Mutating a nanobody against flagellar FliJ

The target was the flagellar FliJ protein from Pseudochelatococcus: MGDRLKKIERVVEVQRQLKRLTEWKLALLRRDEAGLRNAQQQLIGQLNDGSVHHGLFVGAMSRRLSRLSSEEEALRETGKALQARIVDESMRLKRTERLAQNMARDAEAHSERVGLERIVEAGVARKDDSLA

The starting binder was this nanobody, numbered sequentially along its chain: QVQLAESGGGLVQPGGSLRLSCSASGGFAGVFSVGWYRQAPGKQRELVASILMSASGGTNYADSVKGRFTISRDNVEKRVYLEMNNLKPEDTAVYYCNADPANVDYWGQGTQVTVSS

Predicted structure:
């Protein structure tokens, strides 16, 4: 019975590590997404300032803006998949943690009952000795 | 769908170095992140290092390998590497490459690393 509890506790630790990894991936994806957004804002600002005087530069900047927008959308979709995975991993982790808690509680209750039975048996033996 | 191949494992003395390599059929197109995991006999598979395939190339390392291991990618050769330095007996394990396109994990068959005197 102690081996089964130790196995469940190991599963809990693995599930925690997987959830932390997915959270790390999402955090860095959000940073990359923000960087793409900032690059787009800077490019729009350059186009609006009129600092670009040649049509060739305007065309190239417009194509770059389109690519940045497409990349940001792709990261947003990946972020939705990672967020859904975090929800699933969190629910799975909570279920496994509750199982481990229940098993630990049952093992403690059993150990206490066995200990009380030994105390009662020892008390009966002492009473018998004292009647002598 | 994605087939991964690891190479570079072997037997090495403590303090030695190895470089693991991971390749994917068709390259890493559509793969969001690549990671190296390891599993010693009787133990759980654990993360060693992970790299994002985005332009930032963000990396993450297990505490036990920080400063000794380096994950990197080569876009020309379409490979991901794990450079392992100052190897210790506790690094002995089968090392697996993992490719994550955010929906389904793909795993290689693993390469054995043994650190023994």

All structures and binding effects described here were computed predictions, and none was measured in an experiment.

The first mutant, D100Y/A102L, altered the binder's CDR3 loop, where Asp100 formed salt bridges with target Lys25 and Arg85, and the backbone of Ala102 hydrogen-bonded to Arg85. Introducing the pair brought a predicted decline in binding. The mutant had no reliable pose, so its contacts were unknown. Removing a negative charge from between two positive side chains was a plausible cause, although the larger leucine could also have interfered.

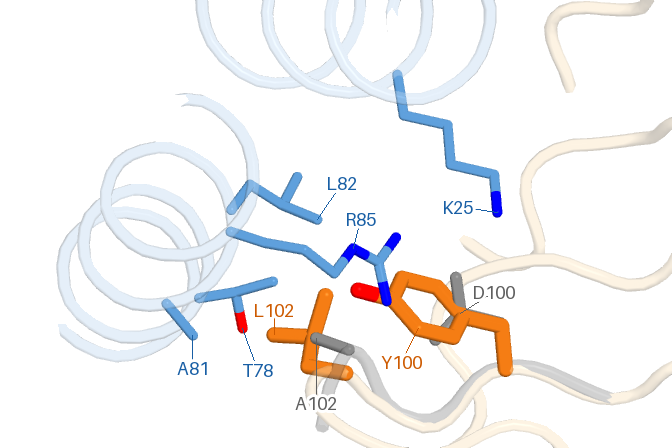
D100Y/A102L overlaid on the earlier pose near target Lys25 and Arg85, with old side chains gray, new ones orange and target residues blue. Each close-up shows one of several predicted models, with close polar atoms joined by dashes; a bond that most other predictions lack is treated as absent in the text.

G58Y/D100L replaced the same salt-bridging aspartate along with Gly58 of CDR2, which only grazed target Trp24 and Leu28. This was likely a poorer binder than the current lead, still the starting design. Its placement was uncertain too. Leucine, like tyrosine, could not balance the target's positive charges, but the added ring at 58 may have shared the blame.

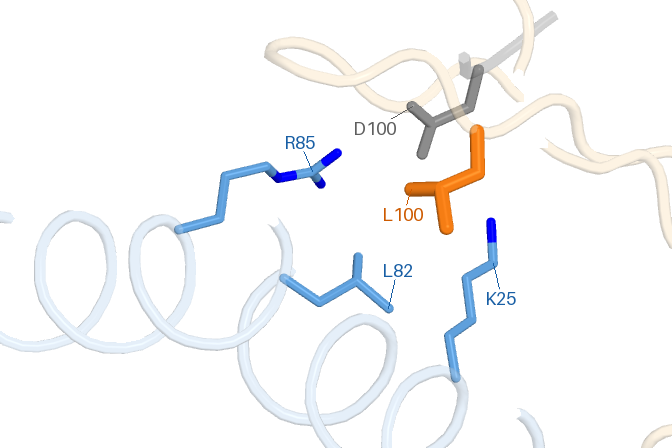
D100L beside target Lys25, Leu82 and Arg85.

S54K/S56K exchanged two CDR2 serines, both hydrogen-bonded to target Asp32. Relative to the current lead, the mutations seemed to disfavor complex formation in the model, and no dependable arrangement emerged. Lysines might look like natural partners for an aspartate, but their long, flexible side chains may have been unable to reproduce the close hydrogen bonds of the serines.

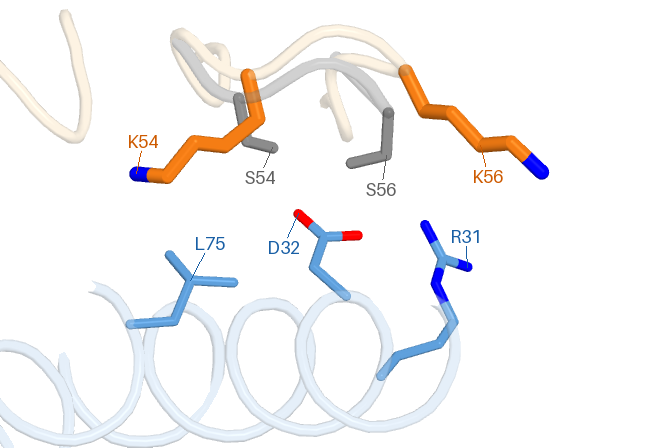
S54K/S56K overlaid on the earlier pose near target Arg31, Asp32 and Leu75.

S56G removed the side chain of just one of those Asp32 partners. Predicted binding was worse than that of the current lead. Although the pose was unresolved, this single mutation tied the loss to position 56. The serine's hydroxyl probably helped hold Asp32, and glycine may also have loosened the loop.

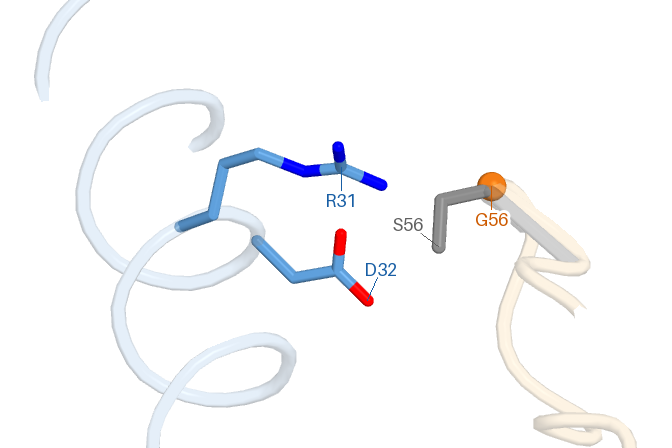
S56G overlaid on the earlier pose near target Arg31 and Asp32.

L52E/T59N changed Leu52 of CDR2, which rested against target Trp24 and Leu28, and Thr59, which brushed Trp24. Making both mutations lowered the computed binding, and the mutant could not be placed with confidence. Pressing a carboxylate against a hydrophobic patch costs it favorable contact with water, making Glu52 the likelier culprit, though it was not tested alone.

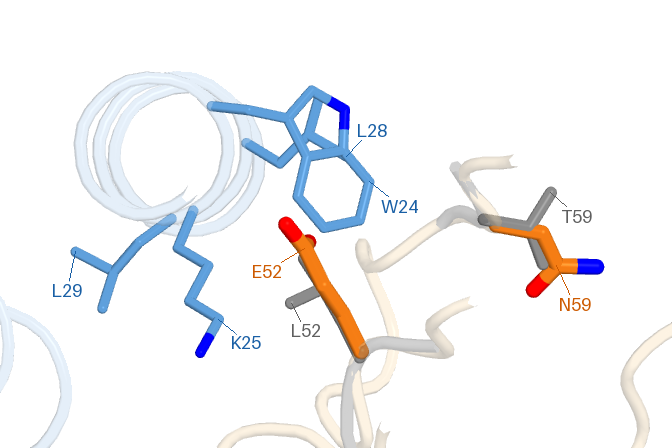
L52E/T59N overlaid on the earlier pose near target Trp24, Lys25 and Leu28.

S50W/N103Y put aromatic rings in place of CDR2 Ser50, which lay against target Trp24, and CDR3 Asn103, which lightly touched Ala81 and Arg85. The prediction was a poorer binder than the current lead. No trustworthy pose showed where the rings went. Tryptophan may simply have been too large for the space beside Trp24, with the tyrosine's part unknown.

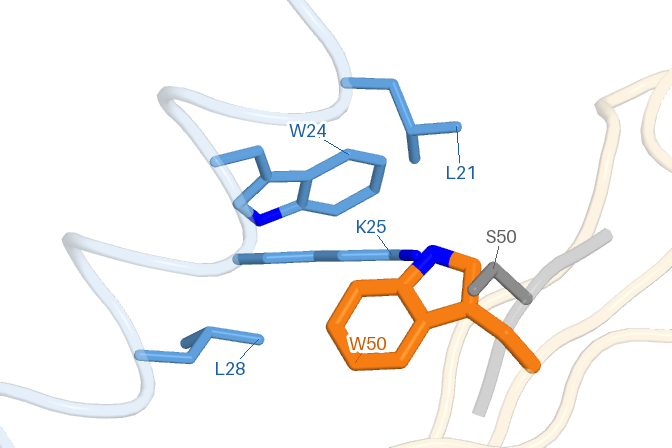
S50W among target Leu21, Trp24, Lys25 and Leu28.

F32P/T59S paired a mutation of Thr59, at the fringe of target Trp24, with one of CDR1 Phe32, whose ring nestled among target Lys25, Leu29, Thr78 and Leu82. Compared with the current lead, the pair was predicted to disfavor the complex, and it left no clear pose. Proline could not reach as far as the ring and restricts the backbone, so it was a more plausible cause than the mild mutation at 59.

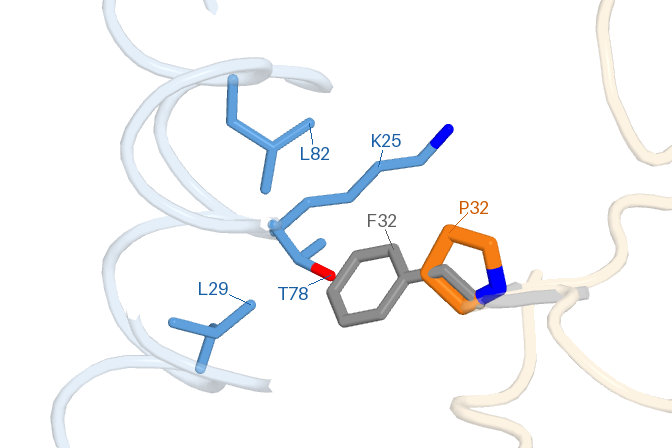
F32P overlaid on the earlier pose near target Lys25, Leu29, Thr78 and Leu82.

S54T added a methyl group to binder Ser54, a hydrogen-bond partner of target Asp32. Modelled binding was better than that of the current lead, and this mutant took its place. Thr54 kept the hydrogen bond, while the backbone of binder Ser56 gained one to Asp32. The branched side chain may have steadied the loop around the aspartate.

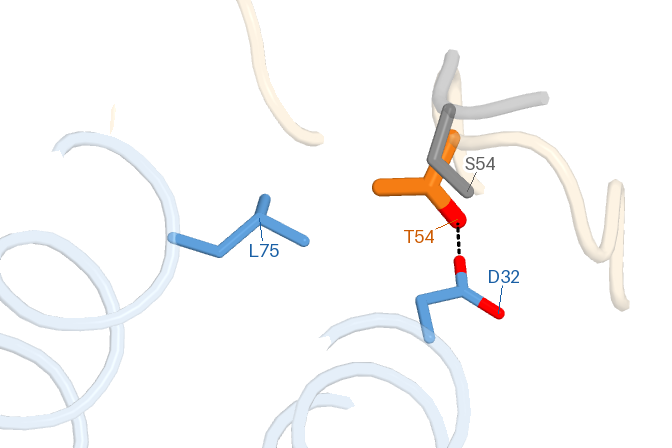
S54T beside target Asp32 and Leu75.

S33T/D100E enlarged two binder residues slightly. Ser33 of CDR1 lay against target Lys25 and hydrogen-bonded to it, while Asp100 paired with Lys25 and Arg85. Introducing these mutations produced a large predicted decline in binding, with no credible pose. Both the hydroxyl and the negative charge had been preserved, which suggested that the geometry around Lys25 was exacting. Either mutation could have upset it.

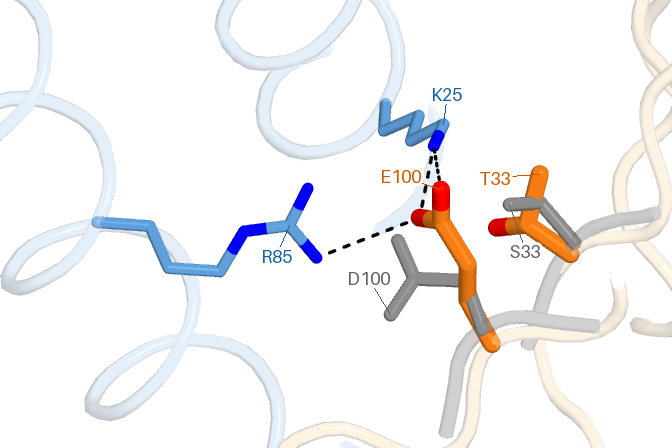
S33T/D100E beside target Lys25 and Arg85.

L52I/A102G reshaped binder Leu52, which in the current lead contacted target Trp24, Lys25 and Leu28, and trimmed Ala102, which now only skimmed Thr78, Ala81, Leu82 and Arg85. The result was likely a far better binder, and it became the current lead. Ile52 kept the leucine's partners, and Gly102 made a backbone hydrogen bond to Arg85. Binder Phe32 also reached target Leu75, while the backbone bond from Ser56 to Asp32 disappeared. Glycine may have let CDR3 settle closer, or isoleucine may have fitted more snugly; their contributions could not be separated.

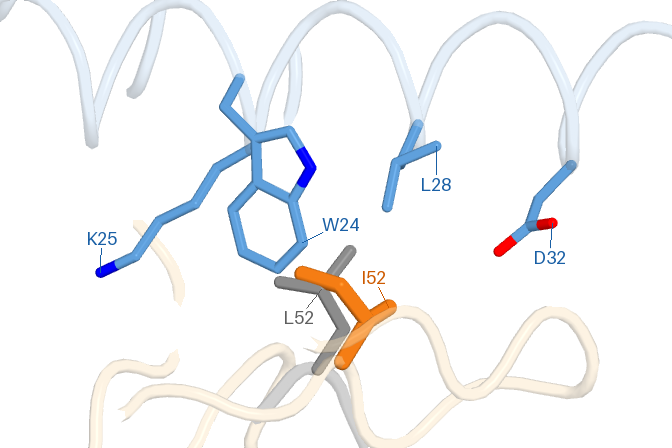
L52I with target Trp24, Lys25, Leu28 and Asp32.

A55D/P101I altered CDR2 Ala55, which had no lasting contact with the target, and CDR3 Pro101, which just grazed target Thr78. Relative to the current lead, the pair seemed to disfavor the modelled complex strongly, leaving the pose undetermined. The old contacts did not explain so large an effect. Proline may have held the neighboring Asp100 and Gly102 in position, or the new charge may have disturbed CDR2.

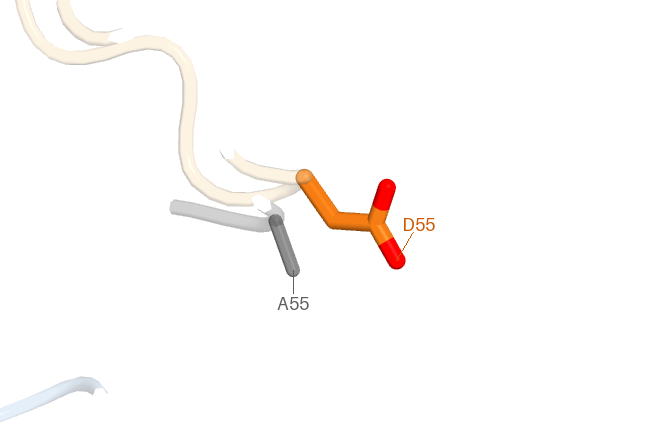
A55D, with no target residue close enough to be drawn.

F32H swapped the binder ring that sat among target Lys25, Leu29, Leu75, Thr78 and Leu82 for a smaller, more polar one. Predicted binding was on par with that of the current lead, which was retained. His32 still leaned on Leu29 and Thr78 and hydrogen-bonded to the backbone of Lys25, and binder Ser56 regained its backbone bond to Asp32. These polar contacts may have offset the lost packing against Leu75 and Leu82.

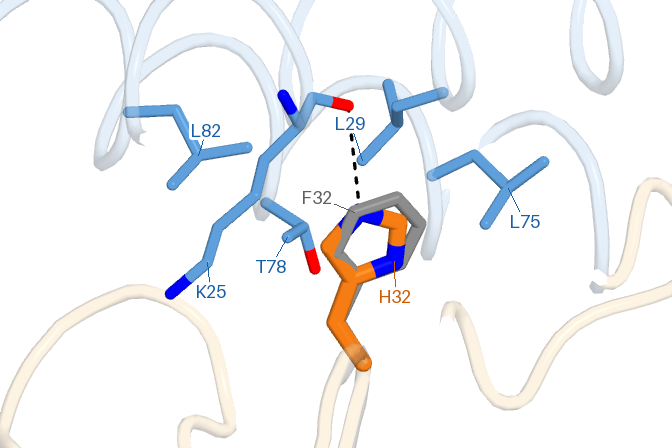
F32H among target Lys25, Leu29, Leu75, Thr78 and Leu82.

I52K/S56F replaced binder Ile52, set against target Trp24, Lys25 and Leu28, and Ser56, hydrogen-bonded to Asp32. Together the mutations caused a steep drop in computed binding, and no convincing pose was found. Either could have been responsible: lysine brought a positive charge to a hydrophobic patch next to Lys25, and phenylalanine had no hydroxyl to offer Asp32.

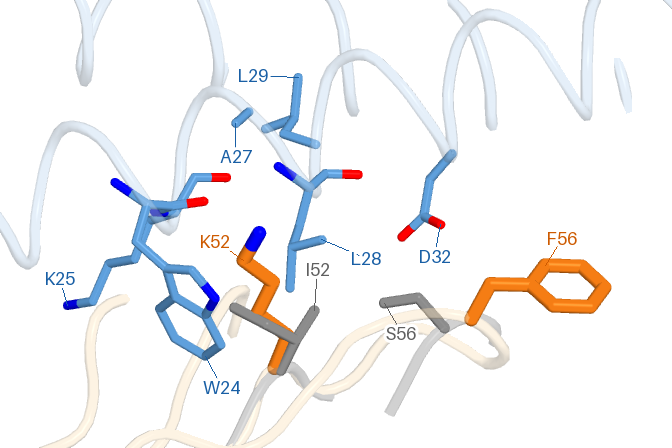
I52K/S56F overlaid on the earlier pose near target Trp24, Lys25, Leu28 and Asp32.

I52Y/G102K enlarged the same isoleucine on the Trp24 and Leu28 patch, along with binder Gly102, whose backbone bonded to target Arg85. This was predicted to be a far poorer binder than the current lead, and its position on the target stayed unclear. Tyrosine may have overfilled the space at 52, while lysine could have crowded and repelled Arg85.

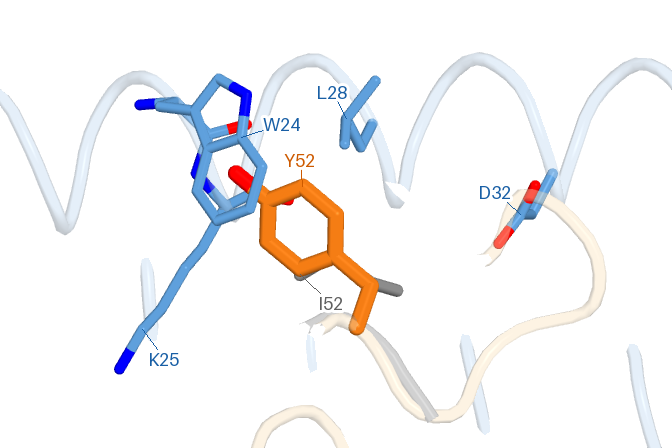
I52Y overlaid on the earlier pose near target Trp24, Lys25, Leu28 and Asp32.

T54Y put a large ring where binder Thr54 hydrogen-bonded to target Asp32. In the model it seemed to leave complex formation about unaffected, so the current lead stood. Tyr54 lay against Asp32 and Leu75 and hydrogen-bonded to target Glu71, and the backbone of binder Ser56 again bonded to Asp32. The new contacts apparently made up for the lost one. Position 54 therefore had room for bulk, so size there alone was unlikely to explain the earlier S54K/S56K result.

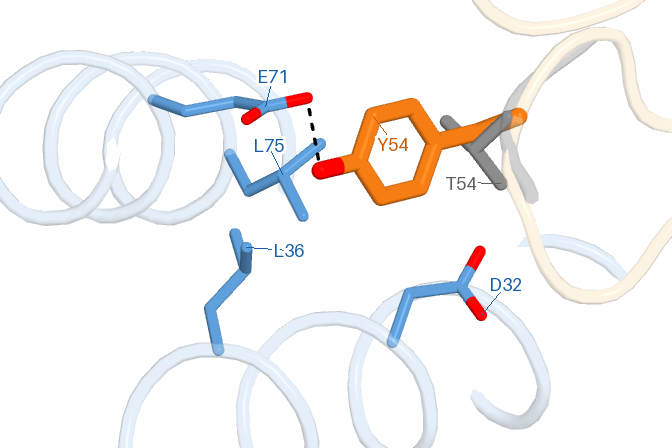
T54Y near target Asp32, Leu36, Glu71 and Leu75.

S50V/G58E changed two CDR2 residues that made only faint contact in the current lead, Ser50 with target Leu21, Trp24 and Lys25, and Gly58 with Trp24 and Leu28. Predicted binding was better than that of the current lead, and both mutations were kept. Val50 settled against Trp24, while Glu58 lay along Trp24 and Leu28 and formed a salt bridge with target Arg31. Binder Ile52 lost its packing against Lys25. Valine probably filled a gap too small for tryptophan, and glutamate offered a charge that tyrosine had lacked, though neither mutation was tested alone.

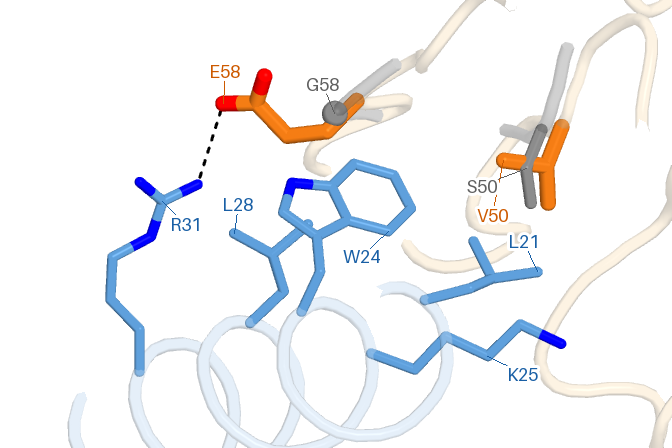
S50V/G58E with target Leu21, Trp24, Leu28 and Arg31.

That mutant was the best design overall, carrying S50V/L52I/S54T/G58E/A102G. It was predicted to bind far better than the starting nanobody, although its modelled interface was only moderately certain.

Its sequence was: QVQLAESGGGLVQPGGSLRLSCSASGGFAGVFSVGWYRQAPGKQRELVAVIIMTASGETNYADSVKGRFTISRDNVEKRVYLEMNNLKPEDTAVYYCNADPGNVDYWGQGTQVTVSS

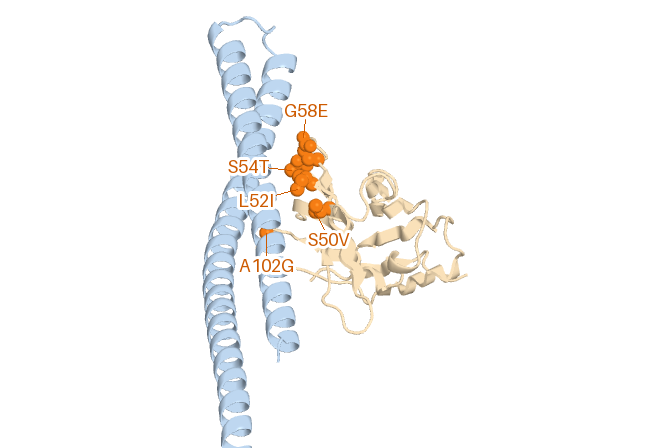
The whole final complex, with the target pale blue, the binder pale orange and the side chains that differ from the start as orange spheres.

The predictions favored a binder that covered the hydrophobic face of FliJ's helices and matched the charges around it. Target Trp24 and Leu28 suited compact aliphatic side chains, with binder Val50 against the tryptophan and Ile52 against both. Framework Asn60 also met Trp24, and Leu47 covered target Leu21. Binder position 32 suited a ring, phenylalanine or histidine, against target Leu29 and Thr78.

Among the polar contacts, the predictions favored binder Asp100 between target Lys25 and Arg85, Ser33 bonding to Lys25, Gly102 offering its backbone to Arg85, and Glu58 reaching Arg31. Near target Asp32, threonine and tyrosine served about equally at binder position 54. Serine was worth keeping at 56, where every replacement fared worse, although it was not among the final model's main contacts.

The predictions argued against charge at binder position 52, large aromatics at 50 or 52, proline at 32, long side chains at 102, lysines at 54 and 56 together, and disturbing Ser33, Asp100 or Pro101, even conservatively in the case of the first two. Those warnings came from double mutants with uncertain poses, so they applied more firmly to the combinations tried than to any one residue.